# A minibinder for a Tubulinosematidae small GTP-binding protein domain

The target was a small GTP-binding protein domain from Tubulinosematidae.

Target sequence: MSRICKRFWKRIVNAYKQIFVRRLKVVLLGTECSGKSRLIKRIFEDSYDEEQEQRKHSNRILKYNLNGIEFTIYDVPGGKENIPKWDFFYKKADAVIFTFDSTSDEKNSMEAENQLSALLYRNMWTKRNLLVLGTKNDMQQAKSCRDIILSLNLMDIVDREVSCYSVSAKTKVNLELVIRWLEEQTELQSNK

Starting binder sequence: MEVEFTPDVIRIRRDNGTRWSVPYANPEARARAERLWREIRRRYPDNAGGQRFYEMLIDAVSR

All structures and binding effects described here were computed, not measured.

## The binder's second helix and the loops

The first variant combined E to D at position 55 with R to K at position 63, and was expected to leave binding about as it was. The starting design had no reliably modelled position on the target. In the variant, D55 in the binder's second helix lay against target M155, while the terminal K63 made no lasting contact. The starting sequence remained the working design.

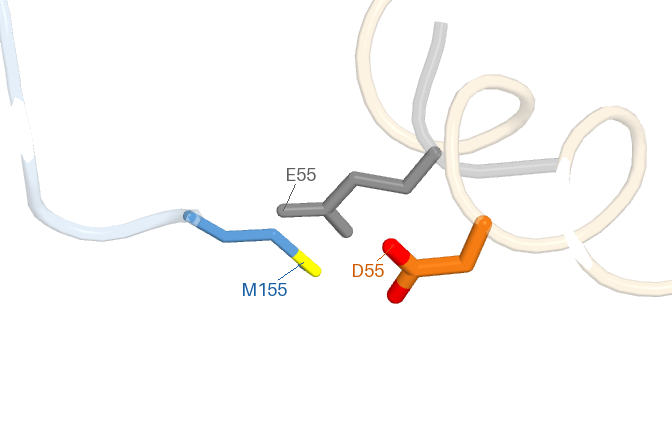
E to D at position 55 near target M155, with the old side chain in gray, the new one in orange and target residues in blue. Each close-up shows one of several predicted models, with close polar atoms joined by dashes; the description keeps to bonds found in a majority of the models.

The variant with E to D at position 55 and R to Q at position 63 probably bound about as strongly as the working design, by the prediction. D55 only grazed target M155, and Q63 found no steady partner. Neither edit was kept.

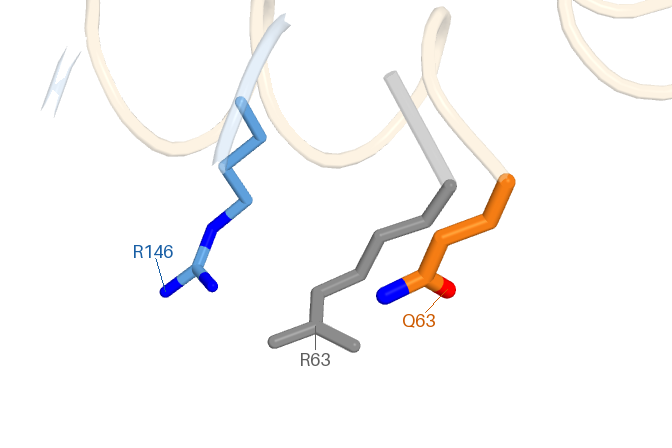
R to Q at position 63, shown with target R146.

Applied to the working design, D to K at position 8 and R to Q at position 63 were computed to be roughly binding-neutral. The first edit reversed a charge in a binder loop, but neither design docked convincingly, so there were no contacts to compare. Both edits were dropped.

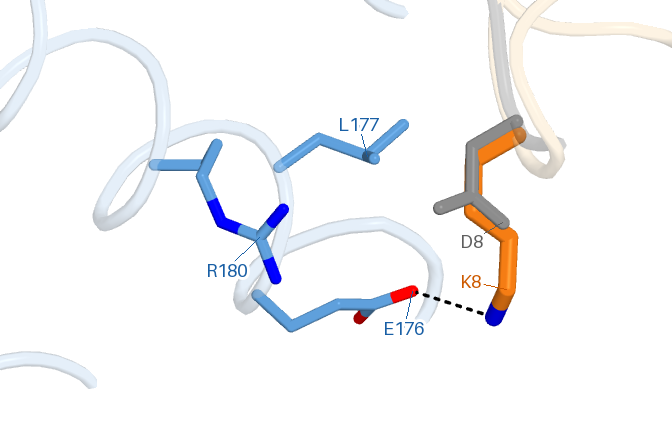
D to K at position 8, shown with target E176, L177 and R180.

According to the prediction, V to A at position 9 and D to V at position 59 made the binder worse at holding the target. They shortened a side chain on the second strand and removed a charge from the second helix. The binder's placement stayed uncertain, leaving the loss unexplained, and the pair was discarded.

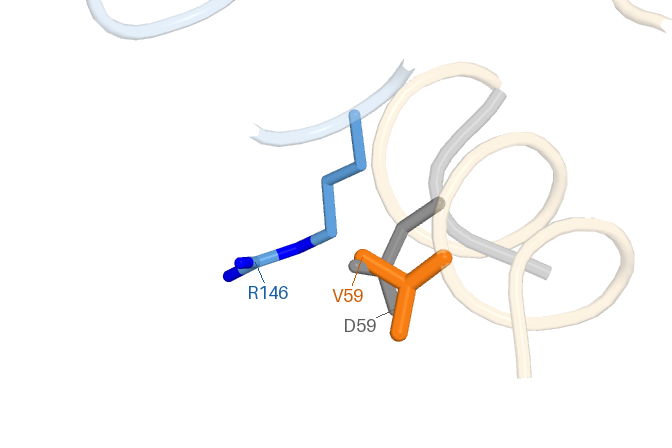
D to V at position 59, shown with target R146.

There was reason to expect that F to H at position 53 made binding much stronger. The binder now had a defined placement, its third strand paired with the target strand around V162 and C164. H53, in the second helix, had no persistent target contact, so contacts at that position did not explain the gain. The more polar ring may have changed how the helix sat within the binder. This variant became the working design.

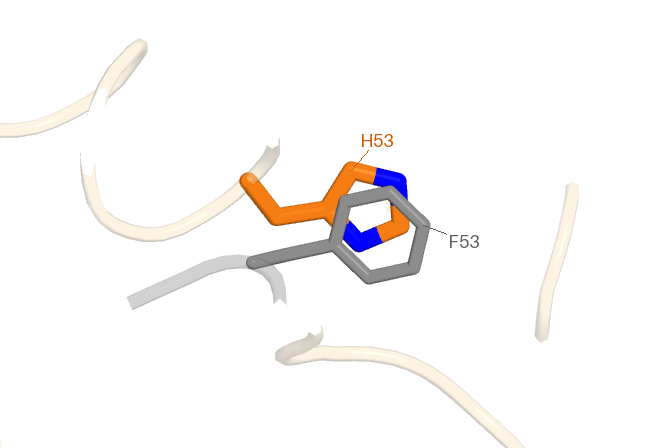
F to H at position 53, with no target residue close enough to be drawn.

## The strand pairing and its flanks

For S to A at position 21 together with D to N at position 59, the computed verdict was strongly destabilizing for binding. On the third strand, S21 had formed backbone hydrogen bonds with target V162 and C164, while its side chain bonded to S163 and Y165. A21 retained only the backbone link to C164. N59 still touched and hydrogen-bonded to target R146, but lacked the salt bridge of D59. Either loss could have mattered, and neither edit was kept.

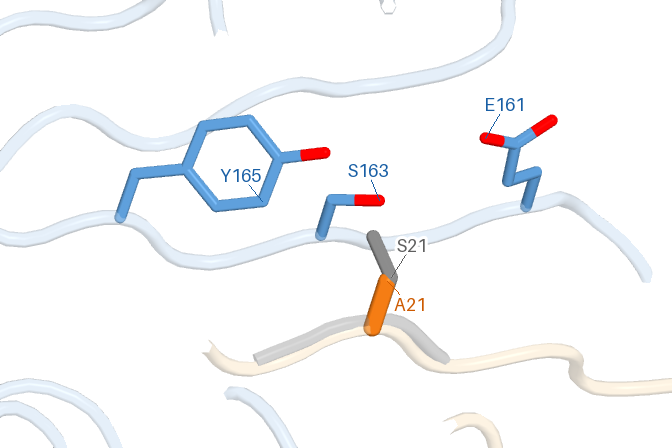
S to A at position 21, shown with target E161, S163 and Y165.

On its own, S to V at position 21 was expected to weaken binding. V21 preserved the backbone bonds to target V162 and C164 and rested against Y165, but could not form side-chain hydrogen bonds. Alanine and valine both lack a hydroxyl, which suggested that this site favored a polar group over extra nonpolar contact. Serine stayed.

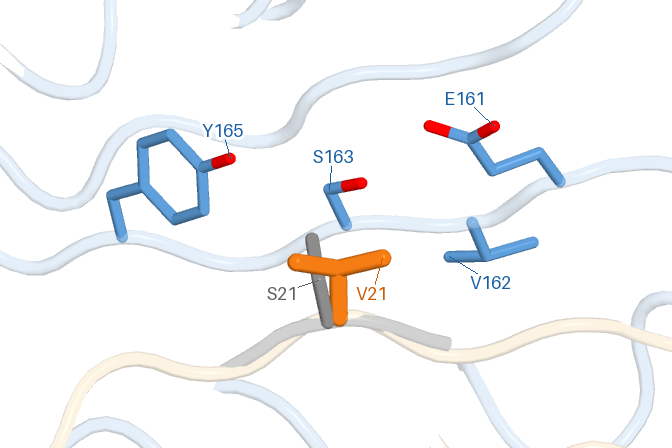
S to V at position 21, shown with target E161, V162, S163 and Y165.

The variant with R to Y at position 19 was predicted to bind far less strongly. R19, also on the third strand, had lain along target E161 and made backbone bonds with R160 and V162. Y19 kept the E161 and V162 contacts but lost the bond to R160. Binder T18 and S62 also lost their hydrogen bonds to the backbone of target D159 and R146, respectively. A rigid, uncharged ring may have suited the acidic neighbor less well and shifted the binder. The edit was dropped.

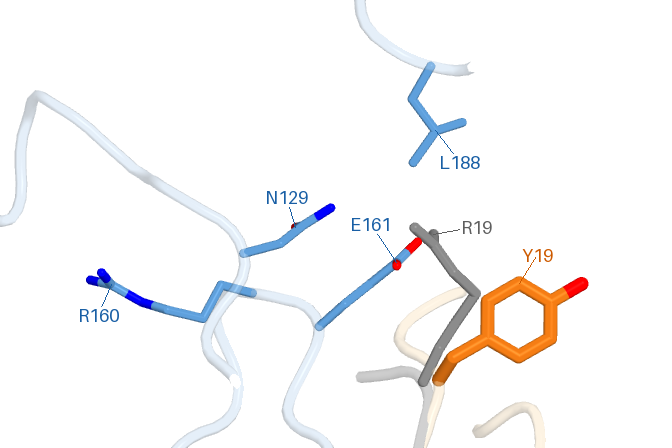
R to Y at position 19, shown with target N129, R160, E161 and L188.

Applied to the working design, D to I at position 8 and N to E at position 16 strongly disfavored binding in the model. D8 had touched target L177 and formed a salt bridge with R180; I8 touched both without the charge pairing. Loop residue N16 had brushed target V158 and D159, whereas E16 settled against V158, as did binder T18. The S62 bond to target R146 disappeared. The lost salt bridge or a new negative charge near D159 could have been responsible, and both edits were discarded.

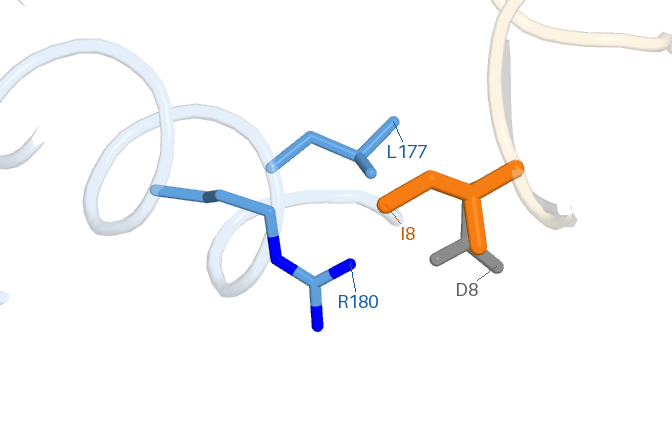
D to I at position 8, shown with target L177 and R180.

According to the prediction, V to E at position 9 and R to I at position 14, both on the second strand, made the binder worse at holding the target. E9 replaced light contact with target Y165 and L177 with a hydrogen bond to Y165, while I14 gave up the bond from R14 to the backbone of target M155. Binder R19 gained a salt bridge with E161, but S62 again lost its bond to R146. The new polar contacts apparently did not offset the losses, so the working design was unchanged.

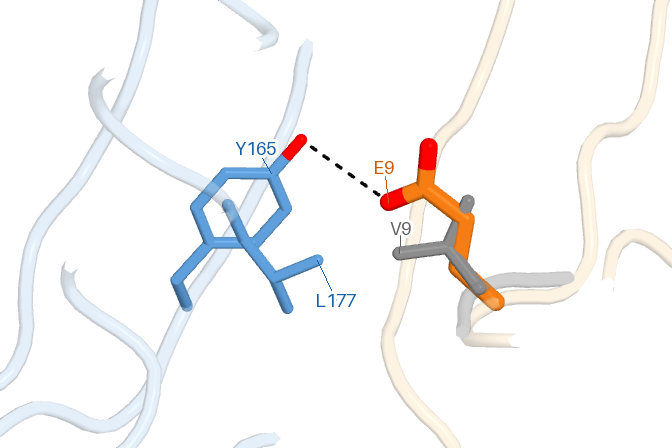
V to E at position 9, shown with target Y165 and L177.

There was reason to expect that P to S at position 23 and Q to R at position 51 made binding stronger. P23 had nestled against target C145, Y165 and L177. Unlike proline, serine has a backbone NH to donate, and S23 made a backbone bond with C164, bonded to the backbone of S166 and stayed against Y165. In the second helix, R51 formed a salt bridge with target D156, where Q51 had had no steady partner. Binder V9 moved closer to Y165, although D8 approached the like-charged target E176. Extended strand pairing and the salt bridge were both plausible contributors, and both edits were carried forward.

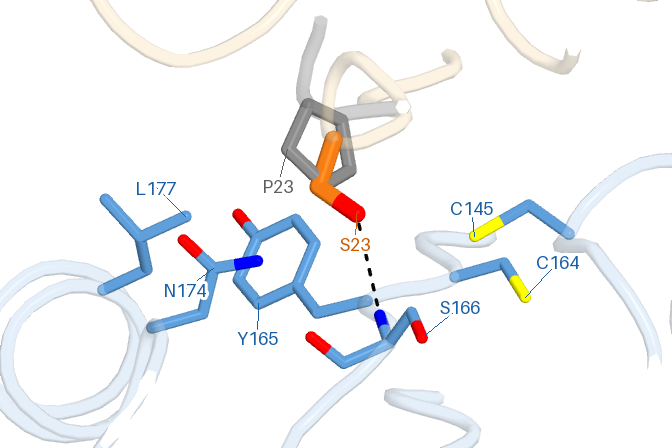
P to S at position 23, shown with target C145, C164, Y165, S166, N174 and L177.

For V to R at position 22 with D to E at position 59, the predicted verdict was severely destabilizing for binding. V22 had sat against target C145 and I149, and D59 had paired with R146, but the variant could no longer be placed reliably. A long, charged side chain at a hydrophobic site seemed the likelier cause, though the longer acid at position 59 could not be excluded. Neither edit was kept.

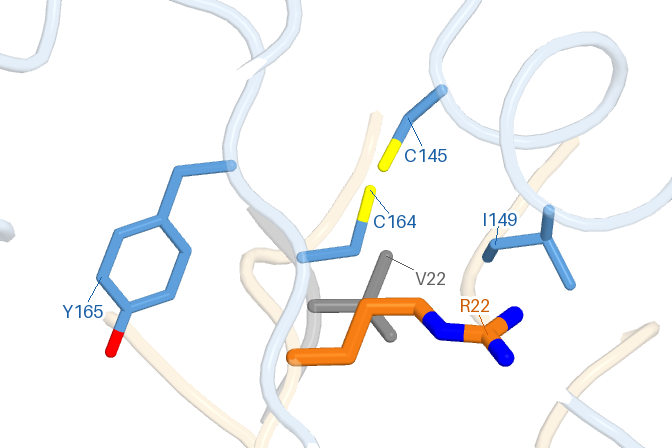
V to R at position 22, shown with target C145, I149, C164 and Y165.

## Around target M155 and the outlying loops

R to Y at position 14 and D to P at position 15 were expected to improve binding. Neither position held a lasting target contact in the working design or the variant. Elsewhere, binder R51 came to rest on target M155, and S21 lost its backbone bond with V162. These shifts did not clearly explain the gain, though proline may have stiffened the loop after the second strand. The variant became the working design.

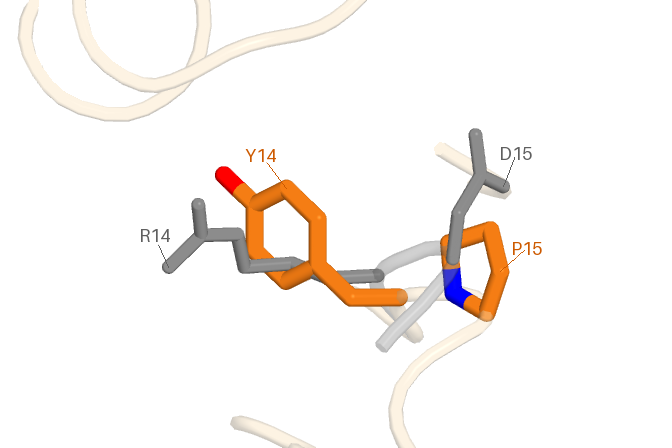
R to Y at position 14 and D to P at position 15, with no target residue close enough to be drawn.

The variant with T to E at position 6 and Y to F at position 54 probably bound more strongly, according to the model. Loop position 6 had no steady target contact with either residue. F54 lay against target M155 as Y54 had, and losing the hydroxyl may have suited that nonpolar neighbor. Binder S21 also gained backbone and side-chain hydrogen bonds to target S163. Both edits were kept, with their separate effects unknown.

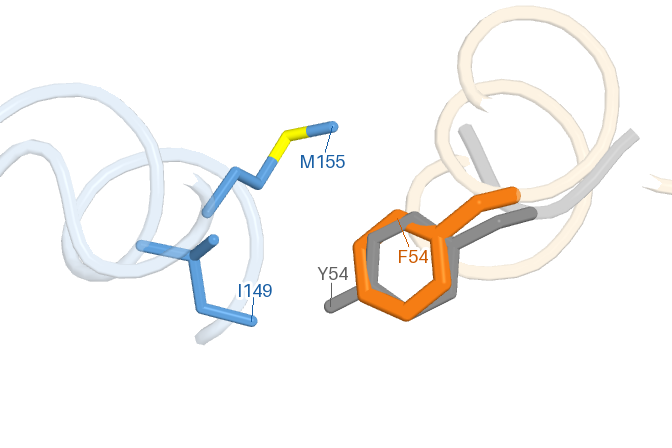
Y to F at position 54, shown with target I149 and M155.

Applied to the working design, E to K at position 55 was predicted to be about binding-neutral. Both side chains leaned on target M155, suggesting that the contact depended little on charge. E55 was retained.

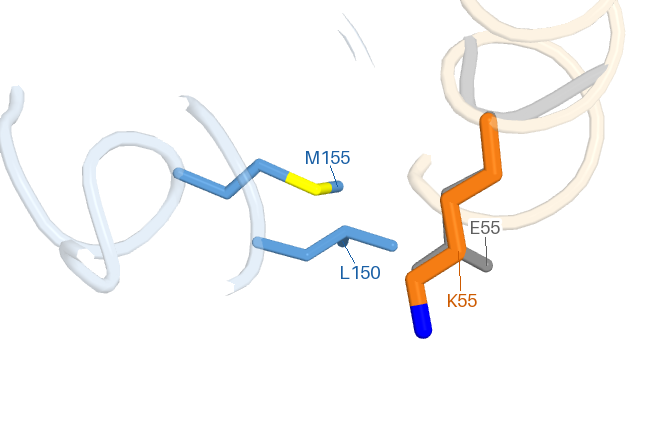
E to K at position 55, shown with target L150 and M155.

## The interface as a whole

The best design carried E6, Y14, P15, S23, R51, H53 and F54. It had a confidently modelled interface and was predicted to bind far better than the starting design.

Final binder sequence: MEVEFEPDVIRIRYPNGTRWSVSYANPEARARAERLWREIRRRYPDNAGGRRHFEMLIDAVSR

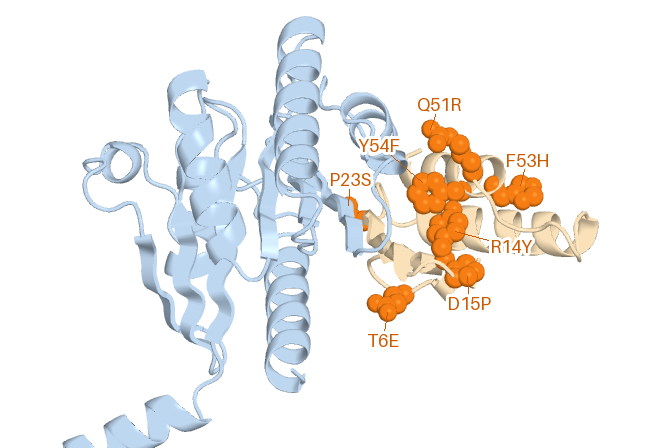
The final complex, with the target in pale blue, the binder in pale orange and side chains that differ from the start as orange spheres.

The predictions favored a binder strand paired with the target from R160 to C164. Along it, they favored arginine at position 19 beside target E161 and N129, and serines at positions 21 and 23 for hydrogen bonds to S163, Y165 and S166. Binder W20 and V22 covered the hydrophobic surface of target C145, I149, L154, M155 and V162, with F54 also against M155.

Around this core, the favored design paired acidic D8 and D59 with target R180 and R146, and basic R11 with target E184, though these salt bridges were not isolated by single edits. Histidine was preferred to phenylalanine at position 53 despite making no steady contact, and position 55 tolerated either charge.

The predictions argued against tyrosine at position 19 and against losing the hydroxyl at position 21. On the weaker evidence of paired edits, they also disfavored a charged residue at position 22 and uncharged replacements for D8 or D59.